Sequence changes in a 94-residue minibinder against a DUF2958 domain-containing protein from Sphingomonas

The surface covered by the binder is built mostly from loops, with a single residue contributed by a strand. It is largely nonpolar, rich in proline and leucine, and interrupted by glycine, threonine, one aspartate and one arginine. Exposed loop backbone offers further polar groups to any side chain able to reach them. The protein that carries this surface is a DUF2958 domain-containing protein from Sphingomonas, DUF denoting a domain of unknown function. All structures and outcomes described here were computed by a structure prediction model; no assay was run.

Target sequence: MTLDLPTAILGALLENGEKTLAGIAHDPMPVVKLHCPDTGGIWLLAELDPRDPDRAFGLCDPLPGAPRVCTVSLAELGKFRGPLGLAIERDLLFQADRTLRAYGEGALAAGRIIA

Starting binder sequence: QFSRRLREALRRYFSDPRNVRYVMRAILREYRRRLGSSSLARLVRLLQEFDKARNREELRRIVQEFFEVLQSDPNLSEETKARLARFFEIFLDQ

This is the structural model for those sequences.
């Protein structure tokens, strides 16, 4: 089973990635939150690379306790299974209330992503 | 099988009963097509009991029973049962 993101989410991620590729200064909000149910891992993704749309940029803490800015493969996330064999899921209720940078600053201070 | 770092992270994760409930529901979503109908009915009932539990000891007993239903289900493979056992050992503080 692959990670299946709605077209609207993919579009928003690509728009942000296009600004970055063009060198336009911006401070995007995360567009989507992903969660691994059996590890507690969290990904807040804000951009896709328009030259390689499998590559997503965001804030990640896949083994909770070490949040960091990262680039990840959507295909690899879609293949990932936690210790119980559970797939990564999209948080359908997530709505960003601050920029990715602000989430990252809060995560560093707290030692975990708060979203 | 689990590293010390992963074990510690999972203990912190499961200290919040809302995360435990989420994992129990995710297990049902993943395995419901394979589970026997009586197992499925029992697991659904245990989730309802989880929502009504008044203290940590009740929650622990409900999770233990949930695990035991999964272990006794004849349709889950031994590989799946072994995976579940390793995971629940961390929750049950073995």
């Amino acid at each position: 089973m692959t990670l299946d993101l709605p077209t609207a989410i993919l579009g928003a991620l690509l728009e942000n990635g296009e600004k970055t590729l063009a060198g336009i200064a911006h401070d995007p909000m995360p567009v989507v939150k992903l969660h691994c149910p059996d590890t507690g891992g969290i990904w807040l993704l804000a951009e896709l690379d328009p030259r390689d749309p499998d590559r997503a940029f965001g804030l990640c803490d896949p083994l909770p306790g070490a949040p960091r800015v990262c680039t990840v493969s959507l295909a690899e996330l879609g293949k990932f299974r936690g210790p119980l064999g559970l797939a990564i899921e999209r948080d359908l209720l997530f709505q960003a209330d601050r920029t990715l940078r602000a989430y990252g600053e809060g995560a560093l201070a707290a030692g975990r992503i708060i979203a | 099988q689990f590293s010390r770092r992963l074990r510690e992270a999972l203990r912190r994760y499961f200290s919040d009963p809302r995360n435990v409930r989420y994992v129990m529901r995710a297990i049902l979503r993943e395995y419901r097509r394979r589970l026997g109908s009586s197992s499925l009915a029992r697991l659904v009932r245990l989730l309802q009991e989880f929502d009504k539990a008044r203290n940590r000891e009740e929650l622990r007993r409900i999770v233990q029973e949930f695990f035991e239903v999964l272990q006794s289900d004849p349709n889950l493979s031994e590989e799946t049962k072994a995976r579940l056992a390793r995971f629940f050992e961390i929750f049950l503080d073995q």

In the modelled starting complex, three helices of the binder and the loop before the first of them met the target. From the N-terminal segment, F2 lay against target P83, L6 against L63 and L10 against T39. Y13, also in helix 1, covered H35, P37, T39 and G40, and its side chain hydrogen-bonded to the backbone of P37. In helix 2, Y22 contacted H35 and P37 and hydrogen-bonded to H35 and E89, while R29 formed a salt bridge with E89. Further along that helix, A26 touched P37, I27 touched L84, E30 rested on L86, and Y31 hydrogen-bonded to the backbone of L84. Helix 5 closed the far side, with R83, L84 and F87 grouped around P83, L84 and D38. Mutations were then tried one step at a time, each on the best design so far, called the current lead.

The first step was R5→G, in helix 1. In the starting design R5 only grazed target L63 and A66. The R5→G variant's predicted affinity for the target increased, and it became the current lead. G5 itself made no lasting contact, but the binder shifted on the surface. L10 moved from T39 to L63, and Y13 now hydrogen-bonded to the backbone of T39 rather than P37, gained contact with L63 and left G40. The contacts do not show why the shift occurred; one possibility is that losing a bulky charged side chain beside nonpolar residues allowed a closer fit.

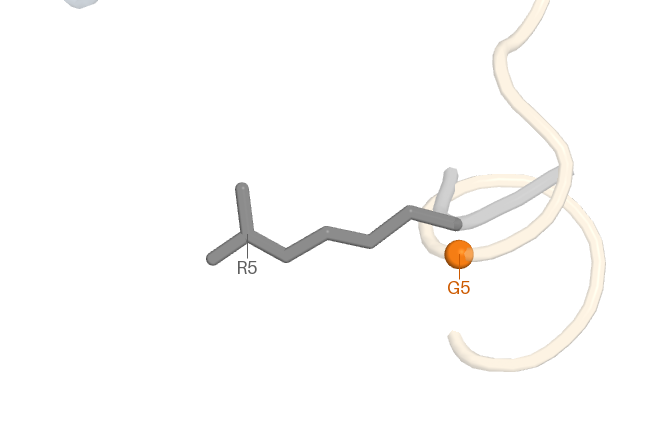
Close-up of R5→G with the old binder laid onto the new pose, the old side chain in gray and the new one in orange; target residues are blue in these views, but none is close enough to be drawn here. The close-ups each come from a single predicted structure, whose polar contacts are dashed; the text counts only contacts that most of the models share.

The next step combined Y13→H, D16→E and R29→E. In the current lead, Y13 hydrogen-bonded to the backbone of target T39 and covered T39, L63 and P64. D16, in the loop after helix 1, formed a salt bridge with R112, and R29 in helix 2 grazed P37. Should Y13→H, D16→E and R29→E be adopted together, the target was predicted to be held far more weakly, so the lead was kept. The model found no placement it could trust, leaving no new contacts to interpret. Histidine is smaller and more polar than tyrosine, which may have suited the nonpolar part of this patch poorly, but the three mutations cannot be separated.

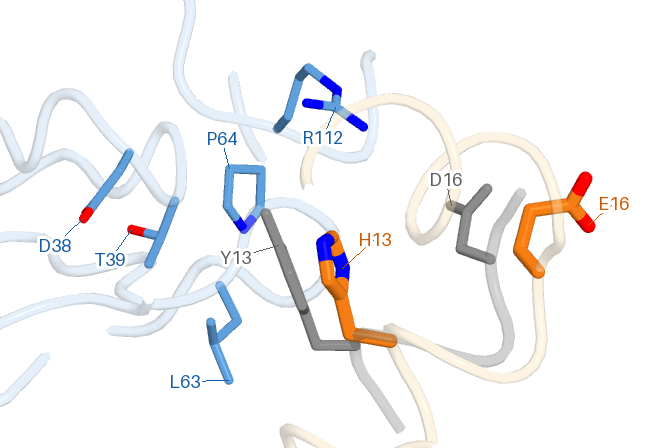
Close-up of Y13→H and D16→E, with target residues D38, T39, L63, P64 and R112.

R7→K, Y22→L and Q71→V followed as a group. R7 in helix 1 and Q71 in helix 4 had no lasting contact with the target. Y22 in helix 2 was central, lying over P37, D38, T39 and G40, with its side chain hydrogen-bonded to the backbone of P37. With R7→K, Y22→L and Q71→V, predicted binding came out far weaker than for the current lead, which stayed in place. Again no reliable docked arrangement emerged. Leucine is nonpolar but lacks an aromatic ring, and this may have cost contact at position 22, the only one of the three that had touched the target.

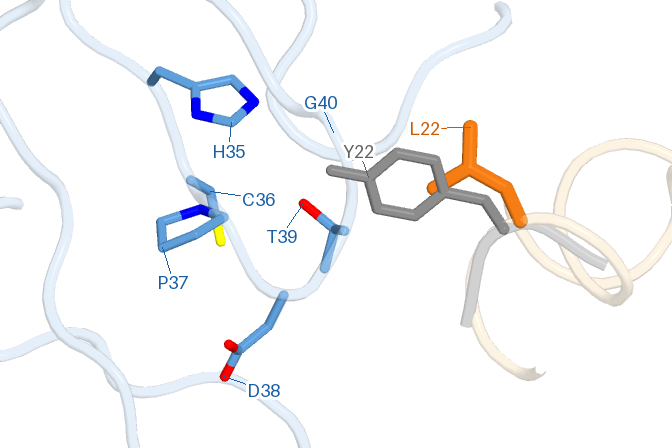
Close-up of Y22→L, laid onto the earlier design's pose, with target residues H35, C36, P37, D38, T39 and G40.

V23→L was then tried alone. V23, next to Y22 in helix 2, had only brushed target D38. The V23→L variant's predicted affinity for the target increased, and the mutation was carried forward. L23 now lay against P83. In exchange, I27 lost its contact with L84 and F87 its contact with G82. A likely reason is that the larger nonpolar side chain offered more surface to a nonpolar proline.

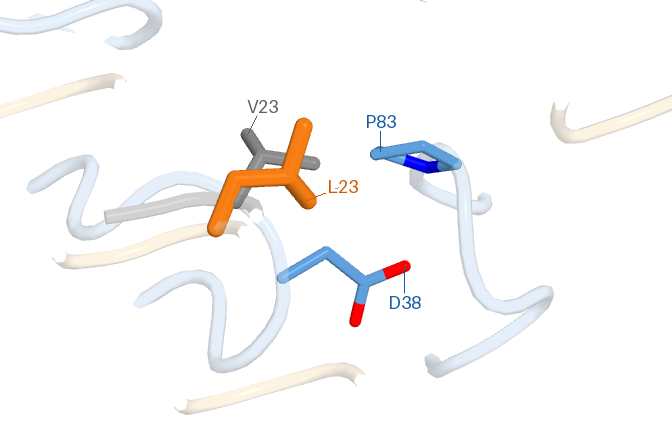
Close-up of V23→L, with target residues D38 and P83.

The next three mutations, all in helix 2, were N19→W, Y22→N and Y31→L. N19 hydrogen-bonded through its side chain to the backbone of target P64 and to R112. Y22 covered P37 through G40 as before, with its bond to the backbone of P37, and Y31 rested on L84. Should N19→W, Y22→N and Y31→L be adopted, the target was predicted to be held far more weakly; the current lead was unchanged. The variant had no dependable pose. All three mutated residues had touched the target, so the loss cannot be assigned to one of them, though small, polar asparagine was probably a poor stand-in for an aromatic ring at position 22.

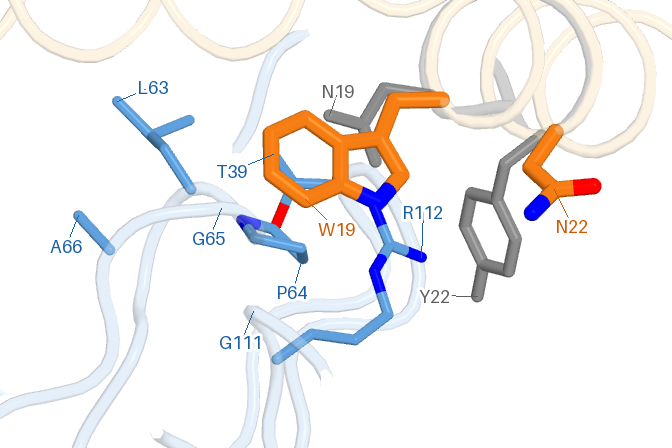
Close-up of Y22→N and N19→W, laid onto the earlier design's pose, with target residues T39, L63, P64, G65, A66, G111 and R112.

D16→W, L84→N and F87→H came next. D16 held its salt bridge with target R112. In helix 5, the binder's own L84 grazed P83 and L84 of the target, and F87 lay against P83. With D16→W, L84→N and F87→H, predicted binding came out far weaker than for the current lead, and none of the three was kept. The model did not settle on a binding arrangement. Tryptophan carries no negative charge to pair with R112, which may be part of the reason, but two nonpolar side chains were replaced by more polar ones in the same step.

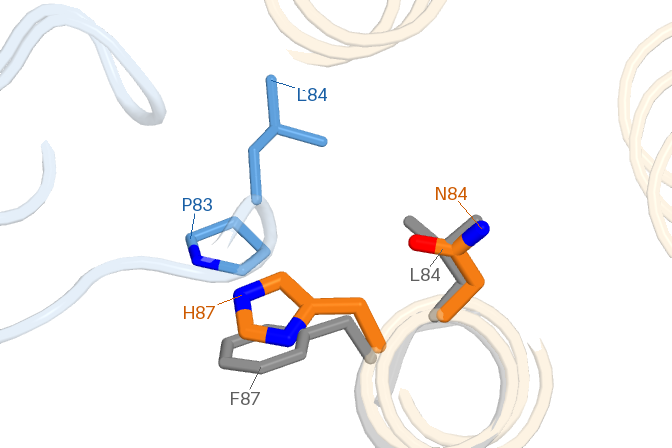
Close-up of F87→H and L84→N, laid onto the earlier design's pose, with target residues P83 and L84.

F87→L was tested by itself. F87 in helix 5 lay against target P83. The F87→L variant's predicted affinity for the target was maintained, and the current lead kept its phenylalanine. The binder adopted a different pose, in which L87 met D38 and L84 instead of P83. Both side chains are nonpolar, which may explain why the exchange was tolerated.

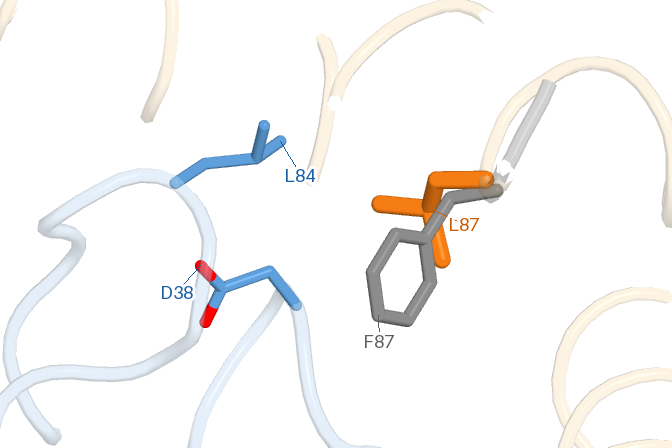
Close-up of F87→L, the old binder laid onto the new pose, with target residues D38 and L84.

Y22→F was then combined with Q64→R and Q94→N. Y22 still spanned P37, D38, T39 and G40 and hydrogen-bonded to the backbone of P37. Q64 in helix 4 and Q94 at the C-terminus had no lasting target contact. Should Y22→F, Q64→R and Q94→N be adopted, the target was predicted to be held more tightly, and all three passed into the current lead. F22 covered the same four residues without the hydrogen bond, while R64 and N94 remained clear of the target. Elsewhere, R12 gained a side-chain hydrogen bond to the backbone of P64, and I27 regained L84. The retained aromatic ring probably preserved most of the contact at position 22, although the source of the gain was not isolated.

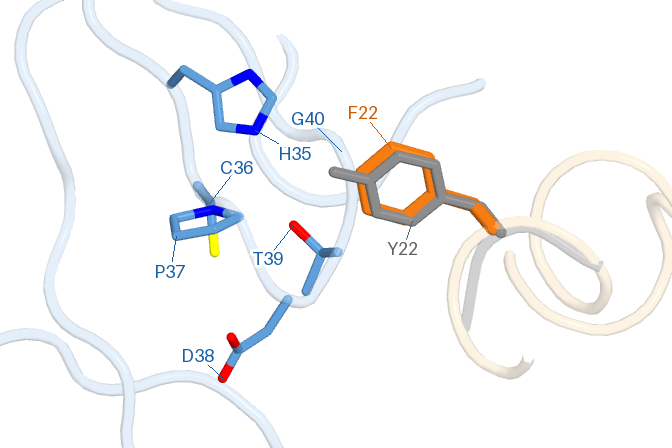
Close-up of Y22→F, with target residues H35, C36, P37, D38, T39 and G40.

Position 87 was revisited with F87→K alone, F87 again resting on target P83. With F87→K, predicted binding came out far weaker than for the current lead, which was retained. The pose changed, and K87 formed a salt bridge with D38, hydrogen-bonded to its backbone and lay along L84. These contacts look favorable and do not account for the result; perhaps they did not repay the loss of a nonpolar side chain from P83.

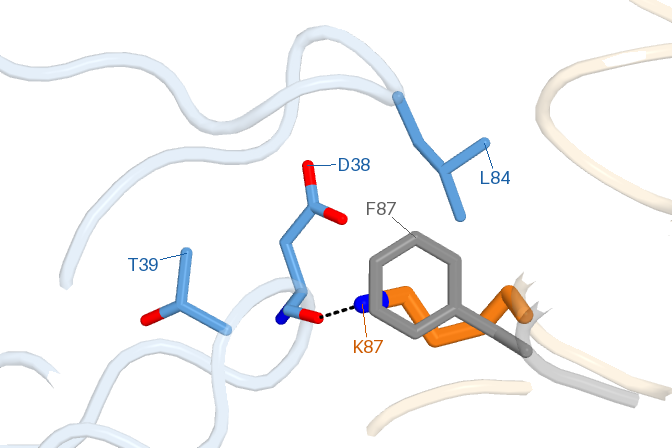
Close-up of F87→K, the old binder laid onto the new pose, with target residues D38, T39 and L84.

E30→R was next paired with D51→G. E30 in helix 2 rested on target L86, and D51 in helix 3 did not touch the target. The E30→R, D51→G variant's predicted affinity decreased greatly, and neither mutation was kept. No trustworthy pose was returned, so the contacts offer no explanation. Glycine tends to loosen helices, which might have contributed, but the effect of E30→R could not be told apart from it.

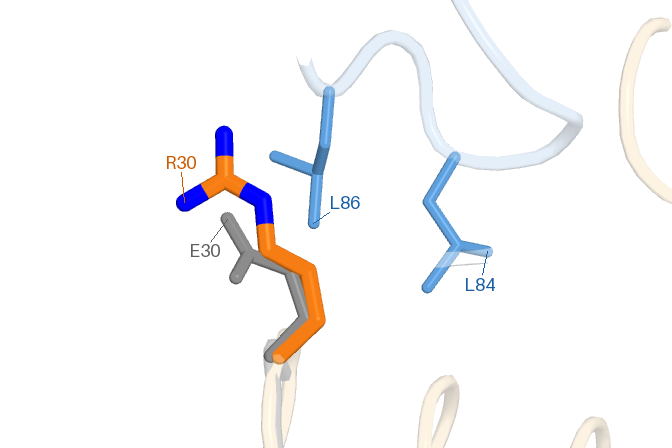
Close-up of E30→R, laid onto the earlier design's pose, with target residues L84 and L86.

S37→P, at the start of helix 3, was a single mutation away from the interface, where S37 had no lasting target contact. Should S37→P be adopted, the target was predicted to be held about equally tightly, and the current lead kept its serine. P37 of the binder likewise stayed clear of the target, which fits the absence of a clear effect.

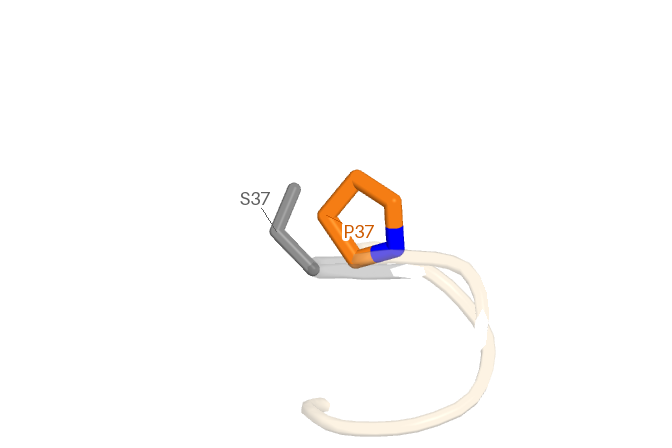
Close-up of S37→P, with no target residue close enough to be drawn.

R18→Y and Y31→N, both in helix 2, were made together. R18 sat near target R112, a pairing of like charges, and Y31 rested on L84. With R18→Y and Y31→N, predicted binding came out far weaker than for the current lead, so both were dropped. The model gave no reliable pose. Removing a positive charge near R112 might have been expected to help, so the contacts alone do not explain the loss. Small, polar asparagine may have been a poor match for L84, but the two effects were not separated.

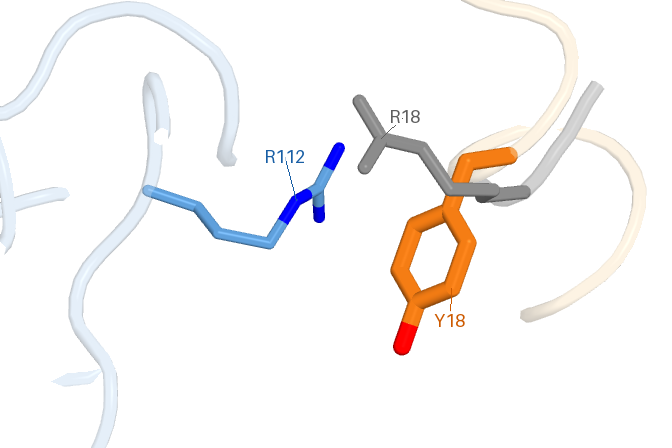
Close-up of R18→Y, with target residue R112.

E30→R then returned, this time with F87→L. In the current lead E30 lay on target L86 and F87 on P83. The E30→R, F87→L variant's predicted affinity for the target increased greatly, and both mutations were carried forward. R30 kept its contact with L86 and added a side-chain hydrogen bond to the backbone of L84, while L87 stayed on P83. L23 moved from P83 to L84 and A26 reached D38, whereas F22 lost P37 and Y31 lost L84. The longer, positively charged arginine plausibly helped by reaching a backbone group, but the pair was not taken apart on this background.

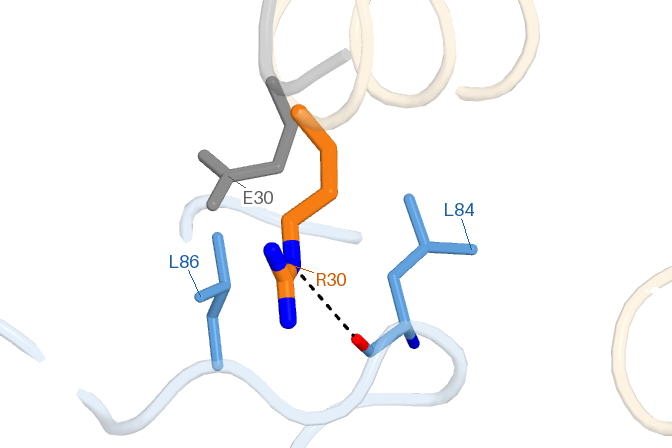
Close-up of E30→R, with target residues L84 and L86.

R12→Q and I27→V followed. R12 in helix 1 hydrogen-bonded through its side chain to the backbone of target L63, and I27 in helix 2 rested on L84. Should R12→Q and I27→V be adopted, the target was predicted to be held far more weakly, and the current lead stood. No dependable pose was found. Glutamine is shorter than arginine and uncharged, so it may have failed to replace the bond to L63, but valine also offered L84 less nonpolar surface.

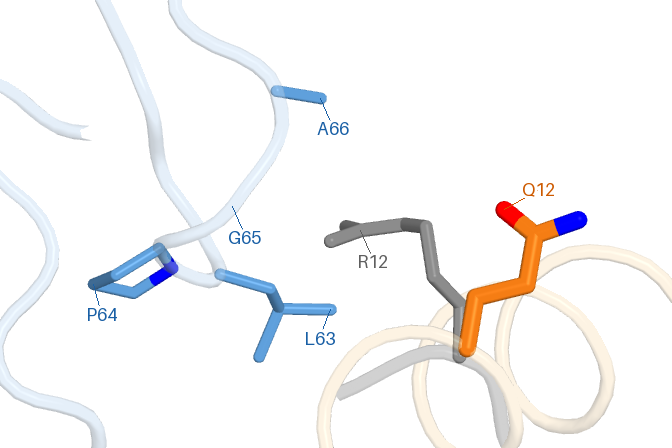
Close-up of R12→Q, laid onto the earlier design's pose, with target residues L63, P64, G65 and A66.

R12→Q was tried again, now with F2→Y. F2, near the N-terminus, lay against target P83, and R12 held the backbone of L63. With F2→Y and R12→Q, predicted binding came out far weaker than for the current lead, and neither was retained. Y2 still met P83, but Q12 merely skimmed R112 and no longer bonded to L63. The lost hydrogen bond is a plausible reason, though F2→Y cannot be excluded.

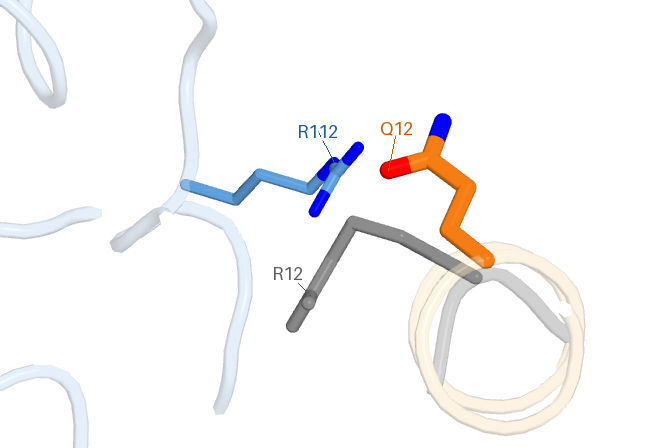
Close-up of R12→Q, the old binder laid onto the new pose, with target residue R112.

R12→L then examined the position alone, starting from the same bond to the backbone of target L63. The R12→L variant's predicted affinity for the target decreased, and arginine was kept. L12 made no lasting contact. Leucine cannot form a side-chain hydrogen bond, which probably explains the weaker prediction.

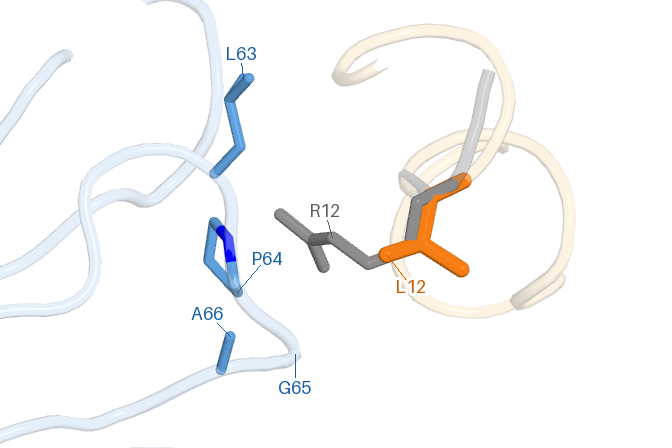
Close-up of R12→L, with target residues L63, P64, G65 and A66.

With that step the series ended, and the best design was the lead that had emerged from E30→R with F87→L. Relative to the start it carried R5→G, Y22→F, V23→L, E30→R, Q64→R, F87→L and Q94→N, and its predicted binding was far stronger.

Final binder sequence: QFSRGLREALRRYFSDPRNVRFLMRAILRRYRRRLGSSSLARLVRLLQEFDKARNREELRRIVREFFEVLQSDPNLSEETKARLARLFEIFLDN

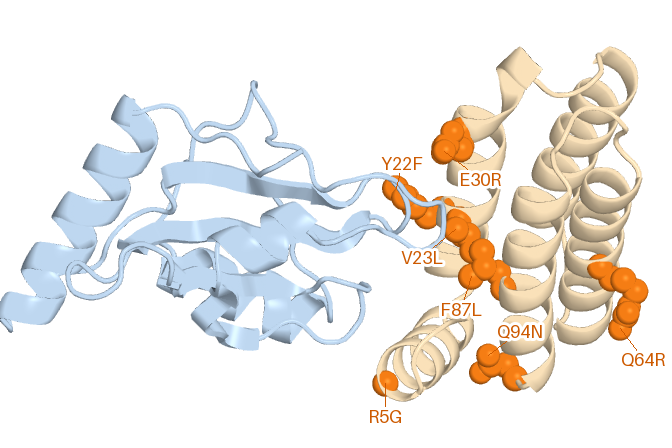
The whole final complex, with the target in pale blue, the binder in pale orange and the side chains that differ from the start shown as orange spheres.

Taken together, the predictions favor a binder that sets nonpolar side chains against the target's proline and leucine loops and uses a few polar side chains to reach exposed backbone. Position 22 appears to want an aromatic ring over D38, T39 and G40: phenylalanine sat in an improved group, whereas leucine and asparagine sat in much weaker ones. Position 23 favored leucine over valine, the clearest single gain from added nonpolar surface. Position 87 should stay nonpolar near P83; leucine matched phenylalanine when tested alone, and lysine was much weaker despite its salt bridge with D38.

Position 12 favored arginine, bonded to the backbone of L63. Leucine alone weakened the prediction, and glutamine appeared only in two much weaker pairs. Arginine at position 30 is attractive for its bond to the backbone of L84, but it was strongly favorable only beside L87 and failed beside G51, so its value may depend on context. Glycine at position 5 was favored over arginine, although by a shift in pose rather than any contact of its own.

Y13, D16 and N19 are best kept as they are, since they serve T39, L63, P64 and R112 in the final model; their replacements were tested only in groups, so this advice is tentative. The same caution applies to I27 on L84 and F2 on P83. What the predictions advise against is placing a charge at position 87, giving up the arginine at position 12, or trading the aromatic ring at position 22 for a smaller side chain.